Designing a Nanobody Against a Helical Surface of ZapA

A surface that mixes oily and charged groups poses a chemical problem: a binder must cover the oily parts without stranding charges away from water. The helical site considered here, on the cell division protein ZapA from Cohaesibacter, combines methionines and other hydrophobic residues with polar and acidic ones. All structures and binding outcomes below were computed, not measured.

Target sequence: MVQVSVSINGRAYRMACEDGQEEHLLALSRRFDAMIEQLKESFGEIGDQRLTVMAGIMAMDLLAEADGKVKALNEEISALRDARSAVMEKSEGDQEALAERIDKASEQLEKLSKVLLES

Starting nanobody: QVQLVESGGGSVQAGGSLRLSCVASGDTDSIRVVGWFRQAPGKEREGVAALYTRLGFTYYADSVKGRFTVSLDNAKNTVYLQMNSLKPEDTALYYCAAANNQLIRVPDPKEYDYWGQGTQVTVSA

Predicted structure:
Amino acid sequence: MVQVSVSINGRAYRMACEDGQEEHLLALSRRFDAMIEQLKESFGEIGDQRLTVMAGIMAMDLLAEADGKVKALNEEISALRDARSAVMEKSEGDQEALAERIDKASEQLEKLSKVLLES
Amino acid sequence: QVQLVESGGGSVQAGGSLRLSCVASGDTDSIRVVGWFRQAPGKEREGVAALYTRLGFTYYADSVKGRFTVSLDNAKNTVYLQMNSLKPEDTALYYCAAANNQLIRVPDPKEYDYWGQGTQVTVSA
């Protein structure tokens, strides 16, 4: 356990975190602080507690939106994989059909060759 | 692409009320903030009110706080501006604007992606 000092809306908070997580916690703190600054630029001085609650709610909404995008992208990936599998199955079927035609042509050429050589 | 159409403007005496409507069409699910702006003759366009469409946060300019109310009807894709206790100083061309990004400076018209053509509000003494 180590302690990290984060700055949120001009106030320092000492937080404990696991060794090796210091930079991650600081990065999250900077992102949250930037969000509060953005809200302050729009709404002015409406109270530090209110700004922090609004930023928290906005962060959770951004998370929900990102989760939705991940779900949509996973559905798109699944659809594309199904389409790729269908193309691959058709390609394999076409290759099998071609091999069968080649085999039949080879048999016909072999029969013709026998007729020509025996003559 | 989003299209915005304002309506509800008109003439009214000081102390009266009007309700403006802003109907959105097109890719409306991408809208995150709807703002109301106004421009009086010879003045710059100014932010009047705004609504975060998902979060419900509301913004009002100091000059209209307590008199104006912004609201949303999701079923109709319509944002309303209820204007009460109107003053001659409220006379202006009123615009509806929409932004796809909620991390914006809400009263700044430069932050908005889509604009309506405006509806005139005239308040006589």

Numbering runs sequentially along each chain, not by an antibody scheme. Mutations were always in the nanobody, and each candidate was built from and compared with the current lead, initially the starting design.

1. L103->V shortened a CDR3 leucine that rested against target M58. Binding-wise, the variant was predicted to be about unchanged, and it was not kept. The valine only grazed target M35, Q38, M58 and L62, while nanobody R105 gained a backbone hydrogen bond to Q38, perhaps offsetting the lighter packing.

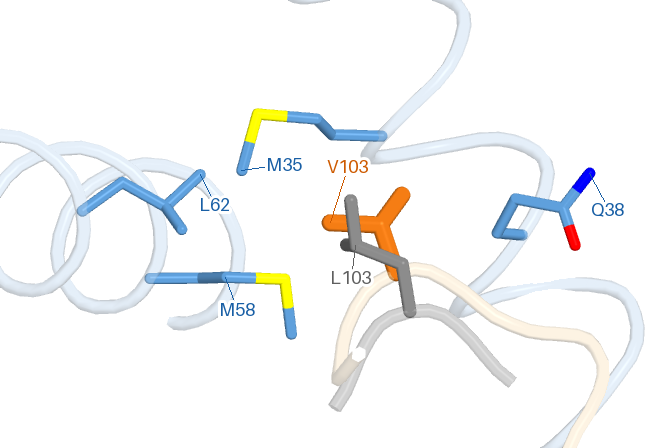
L103->V beside target M35, Q38, M58 and L62, with the old side chain gray, the new one orange and target residues blue. In every panel, a dashed line is a polar contact in that particular model; a bond that most other predictions lack is treated as absent in the text.

2. F57->H replaced a CDR2 phenylalanine lying against target M54 and M58. Upon this mutation, the complex was predicted to form far less readily. No reliable binding arrangement emerged; a smaller, more polar ring probably suited the oily methionines poorly.

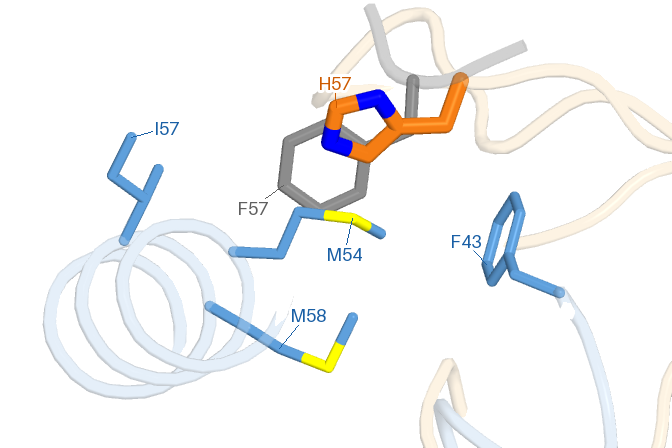
F57->H with target F43, M54, I57 and M58.

3. Y52->V/F57->V/L103->M/I104->V changed three residues that met target M58, with Y52 also reaching F43 and F57 reaching M54, plus I104, whose backbone hydrogen-bonded to target S42. The computed effect on binding, judged against the current lead, was a large reduction. The complex could not be placed with confidence. Losing two aromatic rings may have uncovered the hydrophobic patch, though no mutation was isolated.

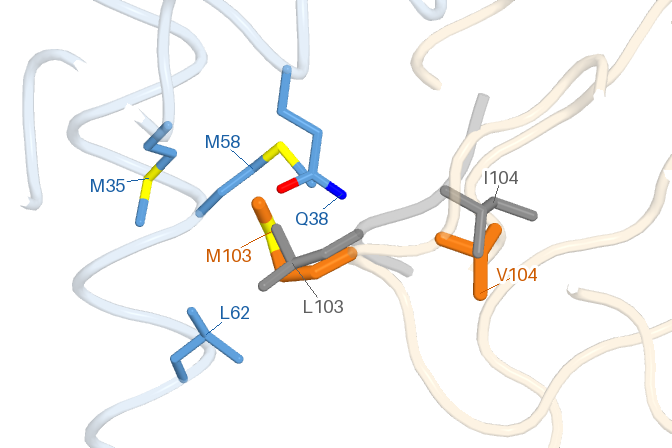
L103->M/I104->V with target M35, Q38, M58 and L62.

4. R105->D reversed the charge of a CDR3 residue that only brushed target Q38, E41 and S42. The substitution sharply reduced predicted affinity. The model left the docking uncertain, but repulsion between aspartate and E41 was a plausible cause: even a lightly touching residue feels nearby charge.

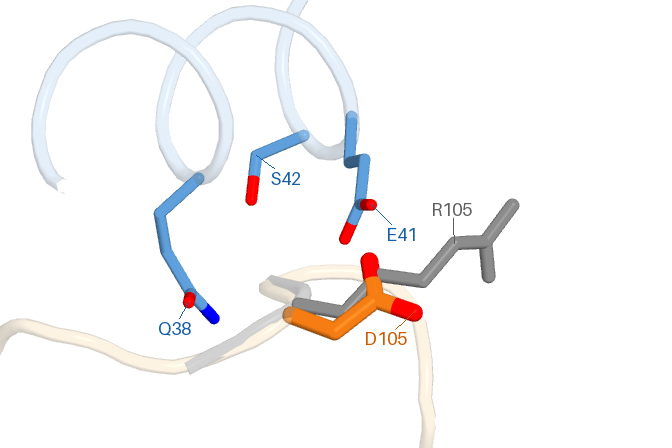
R105->D with target Q38, E41 and S42.

5. R54->K altered the CDR2 arginine that formed a salt bridge with target D61. The nanobody's predicted hold became looser, and no dependable placement was found. Lysine kept the charge, so arginine's longer reach and broad hydrogen-bonding tip may have mattered.

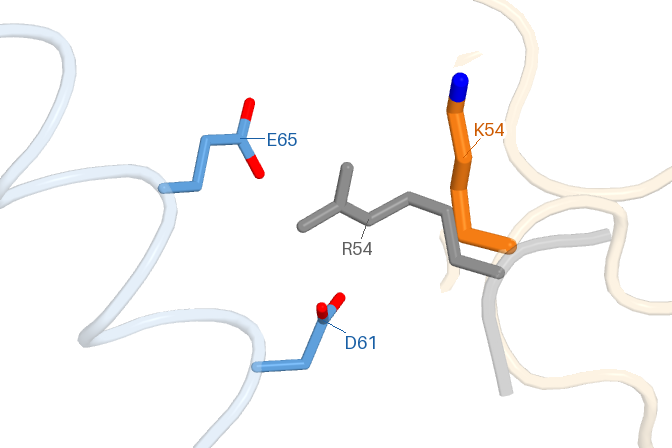
R54->K with target D61 and E65.

6. L55->P replaced a CDR2 leucine nestled against target M58 and D61. Binding-wise, the variant was predicted to be impaired. Its position on the target was unresolved; proline, which restricts the backbone and offers less reach, may have distorted the loop or thinned its packing.

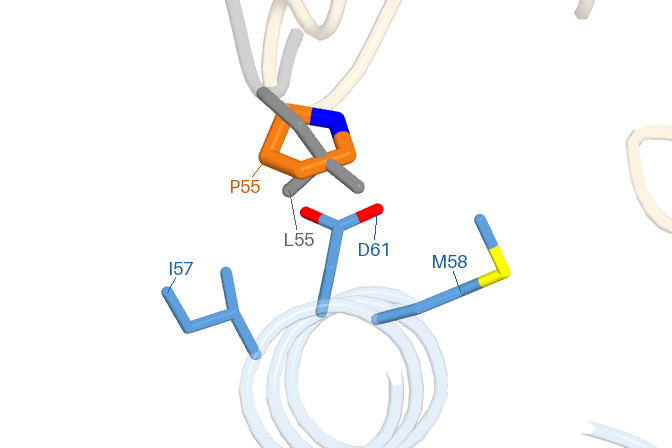
L55->P with target I57, M58 and D61.

7. R32->K/F57->V/T58->Y/V106->T changed the CDR1 salt bridge to target E65, the ring over M54 and M58, a threonine grazing F43, and a valine that touched and backbone-bonded to S42. With these mutations, the modelled complex formed far less readily. No trustworthy structure resulted. Shrinking nanobody residue 57 was one suspect among several.

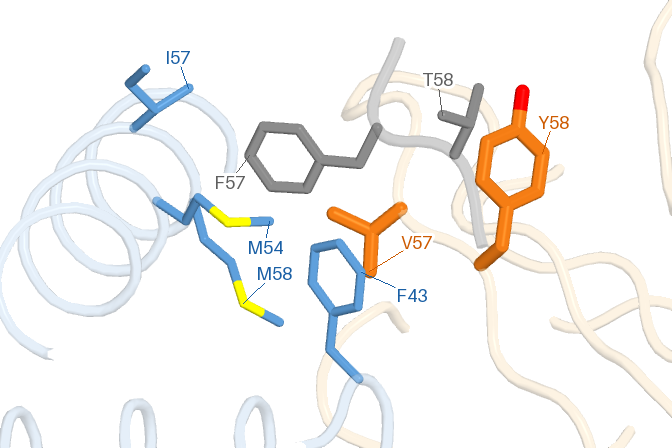
F57->V/T58->Y with target F43, M54, I57 and M58.

8. Y52->N/R54->L/L55->V/F57->I rewrote the CDR2 face that covered target F43, M54 and M58 and paired with D61. The effect on predicted binding was a steep reduction, with no settled docking. Two rings and a salt-bridging charge went together, so their shares of the loss could not be separated.

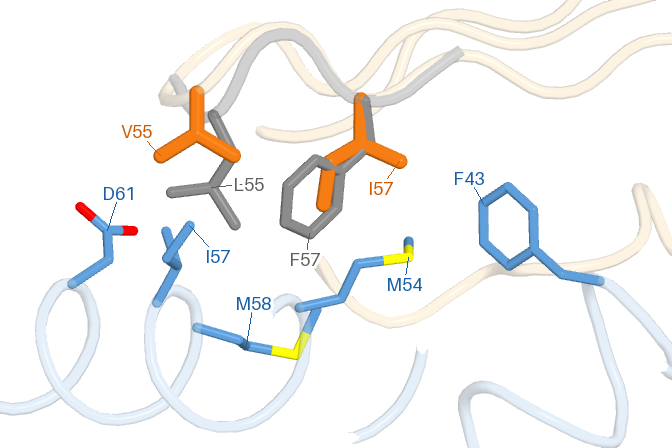
F57->I/L55->V, overlaid on the earlier design's pose, with target F43, M54, I57, M58 and D61.

9. Y52->L/F57->Y/L103->K/R105->E changed the three residues around target M58 from candidate 3 and the arginine near target E41. These substitutions greatly reduced expected affinity and left the binding mode unclear. A lysine beside the oily patch and a glutamate beside E41 were both plausible liabilities.

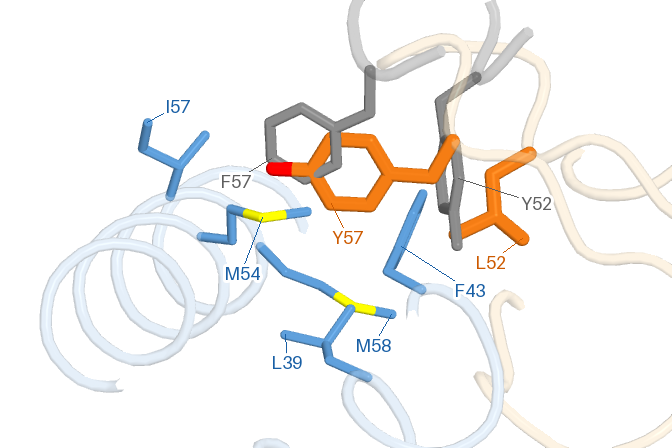
F57->Y/Y52->L with target L39, F43, M54, I57 and M58.

10. Q102->R replaced a CDR3 glutamine that lay against target M58 and hydrogen-bonded to D61. The predicted hold became tighter, and this candidate became the current lead. Arginine packed against target M58 and L62 and formed salt bridges with both D61 and E65. It probably suited this boundary because its hydrocarbon stem could cover oily residues while its tip reached the acids.

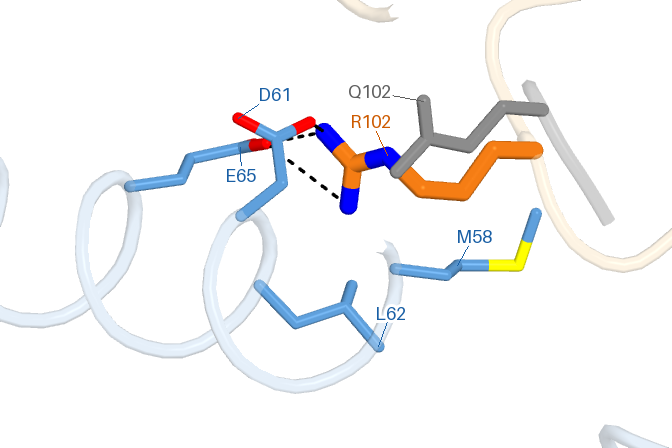
Q102->R with target M58, D61, L62 and E65.

11. R32->L/R54->Q/R102->G/R105->K removed the three arginines paired with target D61 and E65, and changed a fourth, which now touched E41 and backbone-bonded to Q38. Binding-wise, the variant was predicted to be severely impaired. No convincing complex emerged, probably because the acidic pair had lost its partners.

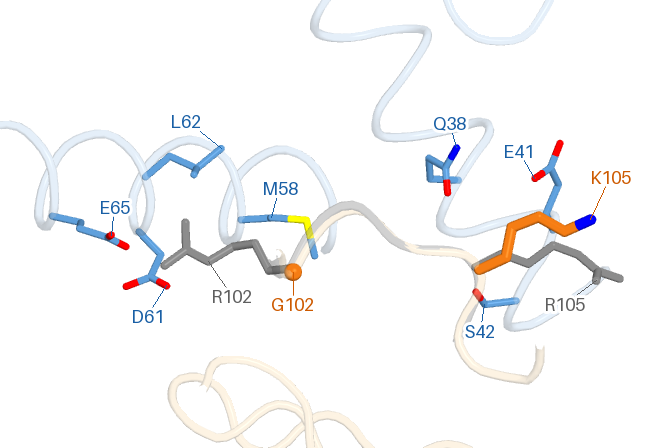
R102->G/R105->K, overlaid on the earlier design's pose, with target Q38, E41, S42, M58, D61, L62 and E65.

12. R54->H/R102->Y/R105->N/V106->K changed two arginines serving the target's acidic pair and two CDR3 residues along target Q38, E41 and S42. Upon these mutations, the complex was expected to form much less readily. Its geometry was uncertain; lost salt bridges offered a likely, though unisolated, explanation.

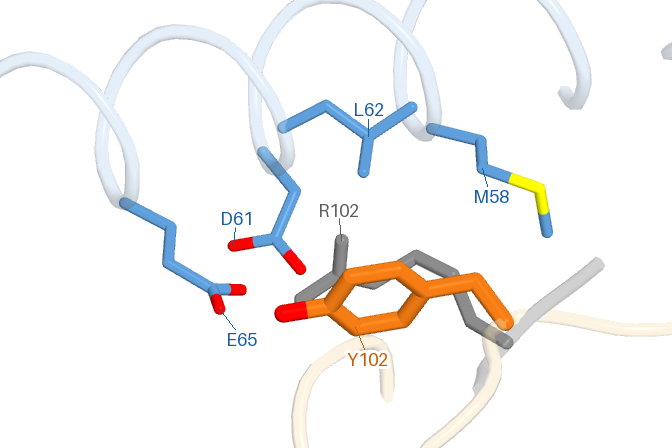
R102->Y, overlaid on the earlier design's pose, with target M58, D61, L62 and E65.

13. R102->Y alone replaced the arginine spanning target M58, L62, D61 and E65. Judged against the current lead, the computed effect on binding was a large reduction. Tyrosine lay against M58, D61 and L62 and hydrogen-bonded to D61, but could make no salt bridges. Nanobody F57 gained contact with target F43, while L103 lost its packing with M58 and P107 with S42. Like the original glutamine, this neutral hydrogen bonder apparently could not stand in for a positive charge.

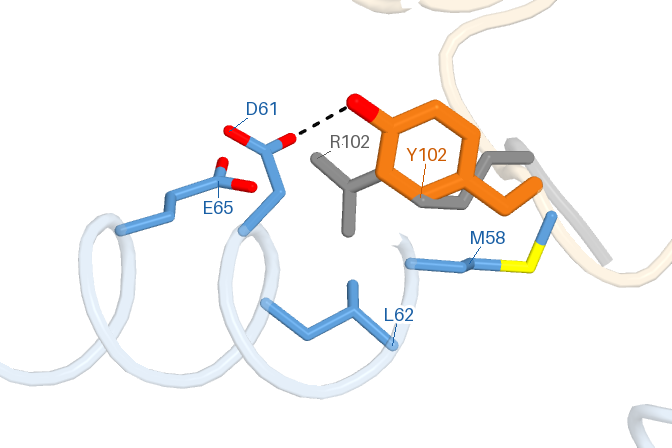
R102->Y with target M58, D61, L62 and E65.

14. I104->T changed a CDR3 isoleucine that, in the current lead, only skimmed target Q38 and S42. The substitution strongly reduced predicted affinity. Threonine skimmed the same residues, but nanobody L103 lost its packing against target M58. The direct contacts did not explain so large a loss; isoleucine may have supported the loop's shape.

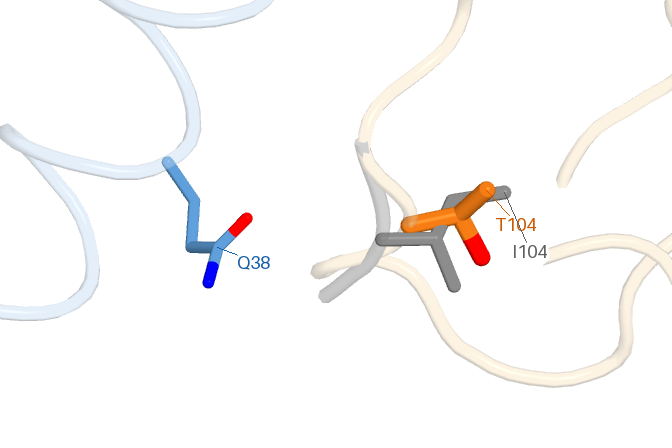
I104->T with target Q38.

15. F57->W enlarged the CDR2 ring lying against target M54 and M58. The modelled hold became tighter, making this the current lead. Tryptophan kept both contacts and added target I57. Together with the histidine result, this suggested that the patch rewarded a broad, largely hydrophobic ring.

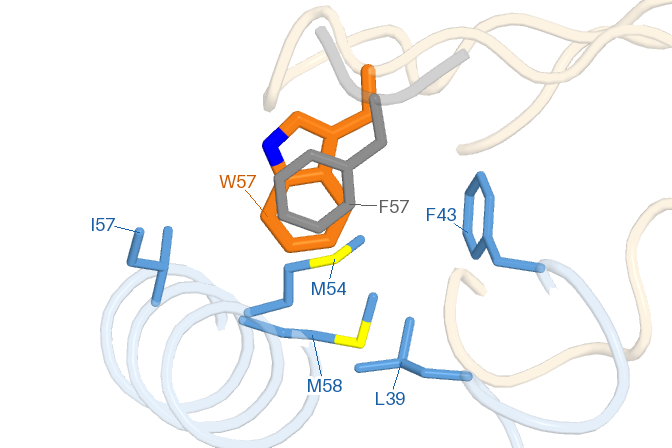
F57->W with target L39, F43, M54, I57 and M58.

16. R105->N/P107->G/D108->N/E111->K changed CDR3 residues touching target E41 and S42, respectively, and two acids with no lasting target contact. Binding-wise, the variant was predicted to be about unchanged, and the current lead stayed. N105 touched E41 and backbone-bonded to target Q38, whereas G107 and V106 no longer packed against S42. N108 and K111 made no stable contact. Gains and losses may have cancelled, and arginine was evidently dispensable at 105 in this setting.

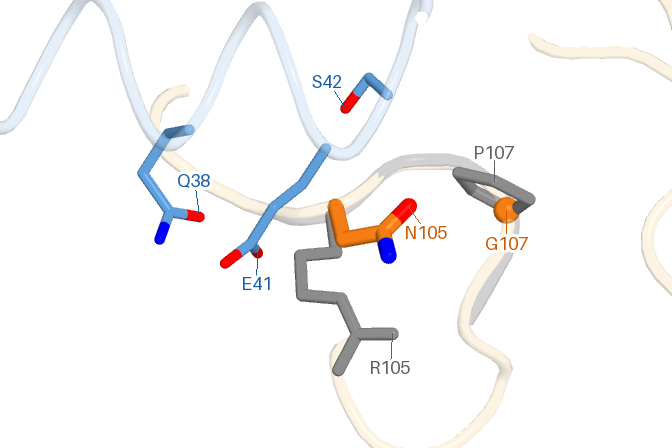
R105->N/P107->G with target Q38, E41 and S42.

17. N100->R/L103->V/R105->N/E111->K changed the leucine now against target M35 and M58, the arginine against E41, and two CDR3 residues without persistent target contact. With these mutations, the complex was predicted to form more readily, and the candidate became the current lead. V103 packed against target M35, Q38 and M58. N105 touched E41, backbone-bonded to Q38 and hydrogen-bonded to S42, although nanobody V106 lost its S42 packing. R100 and K111 made no steady contact but added positive charge, possibly helpful near an acidic site. No single mutation could be credited, and all but N100->R had appeared in neutral candidates.

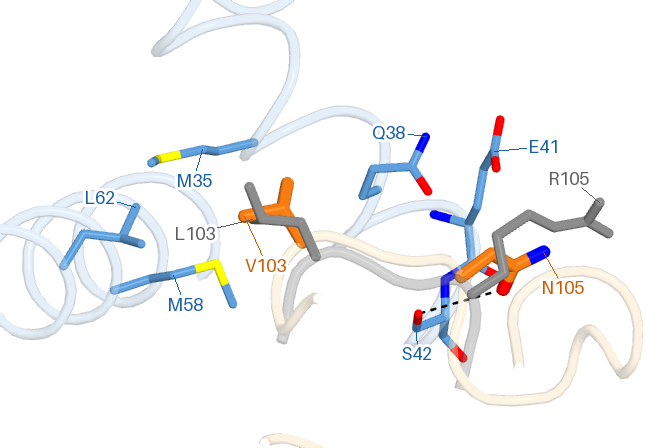
L103->V/R105->N with target M35, Q38, E41, S42, M58 and L62.

Candidate 17 was the best overall, carrying N100->R/L103->V/R105->N/E111->K on top of Q102->R and F57->W. Its interface was modelled with confidence, and its predicted binding was far better than the starting design's.

Final nanobody: QVQLVESGGGSVQAGGSLRLSCVASGDTDSIRVVGWFRQAPGKEREGVAALYTRLGWTYYADSVKGRFTVSLDNAKNTVYLQMNSLKPEDTALYYCAAARNRVINVPDPKKYDYWGQGTQVTVSA

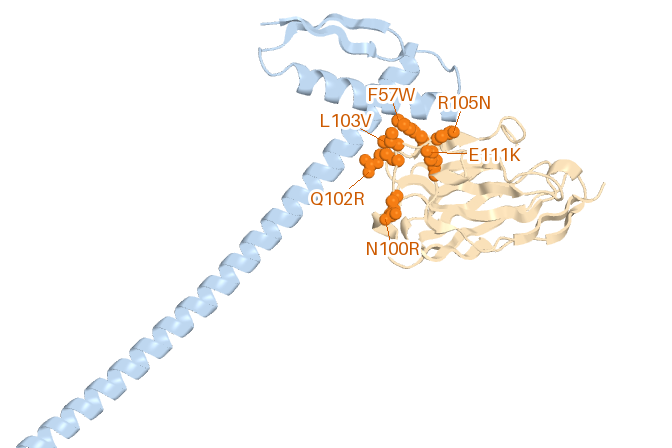
The whole final complex, with the target pale blue, the nanobody pale orange and side chains differing from the start as orange spheres.

The predictions favored a binder that served three parts of this target. The hydrophobic patch around target M58, including M35, F43, M54 and I57, was best covered by a large aromatic at nanobody position 57, supported by Y52, L55, Y59 and a leucine or valine at 103. Target D61 and E65 favored arginines at nanobody positions 54 and 102, alongside R32, which was never changed alone. The polar edge of target Q38, E41 and S42 took backbone hydrogen bonds from nanobody residues 104 to 106 and accommodated a neutral asparagine at 105. The predictions disfavored a small polar ring at 57, lysine at 54, proline at 55, loss of the charge at 102, threonine in place of I104, and an acid at 105 facing target E41.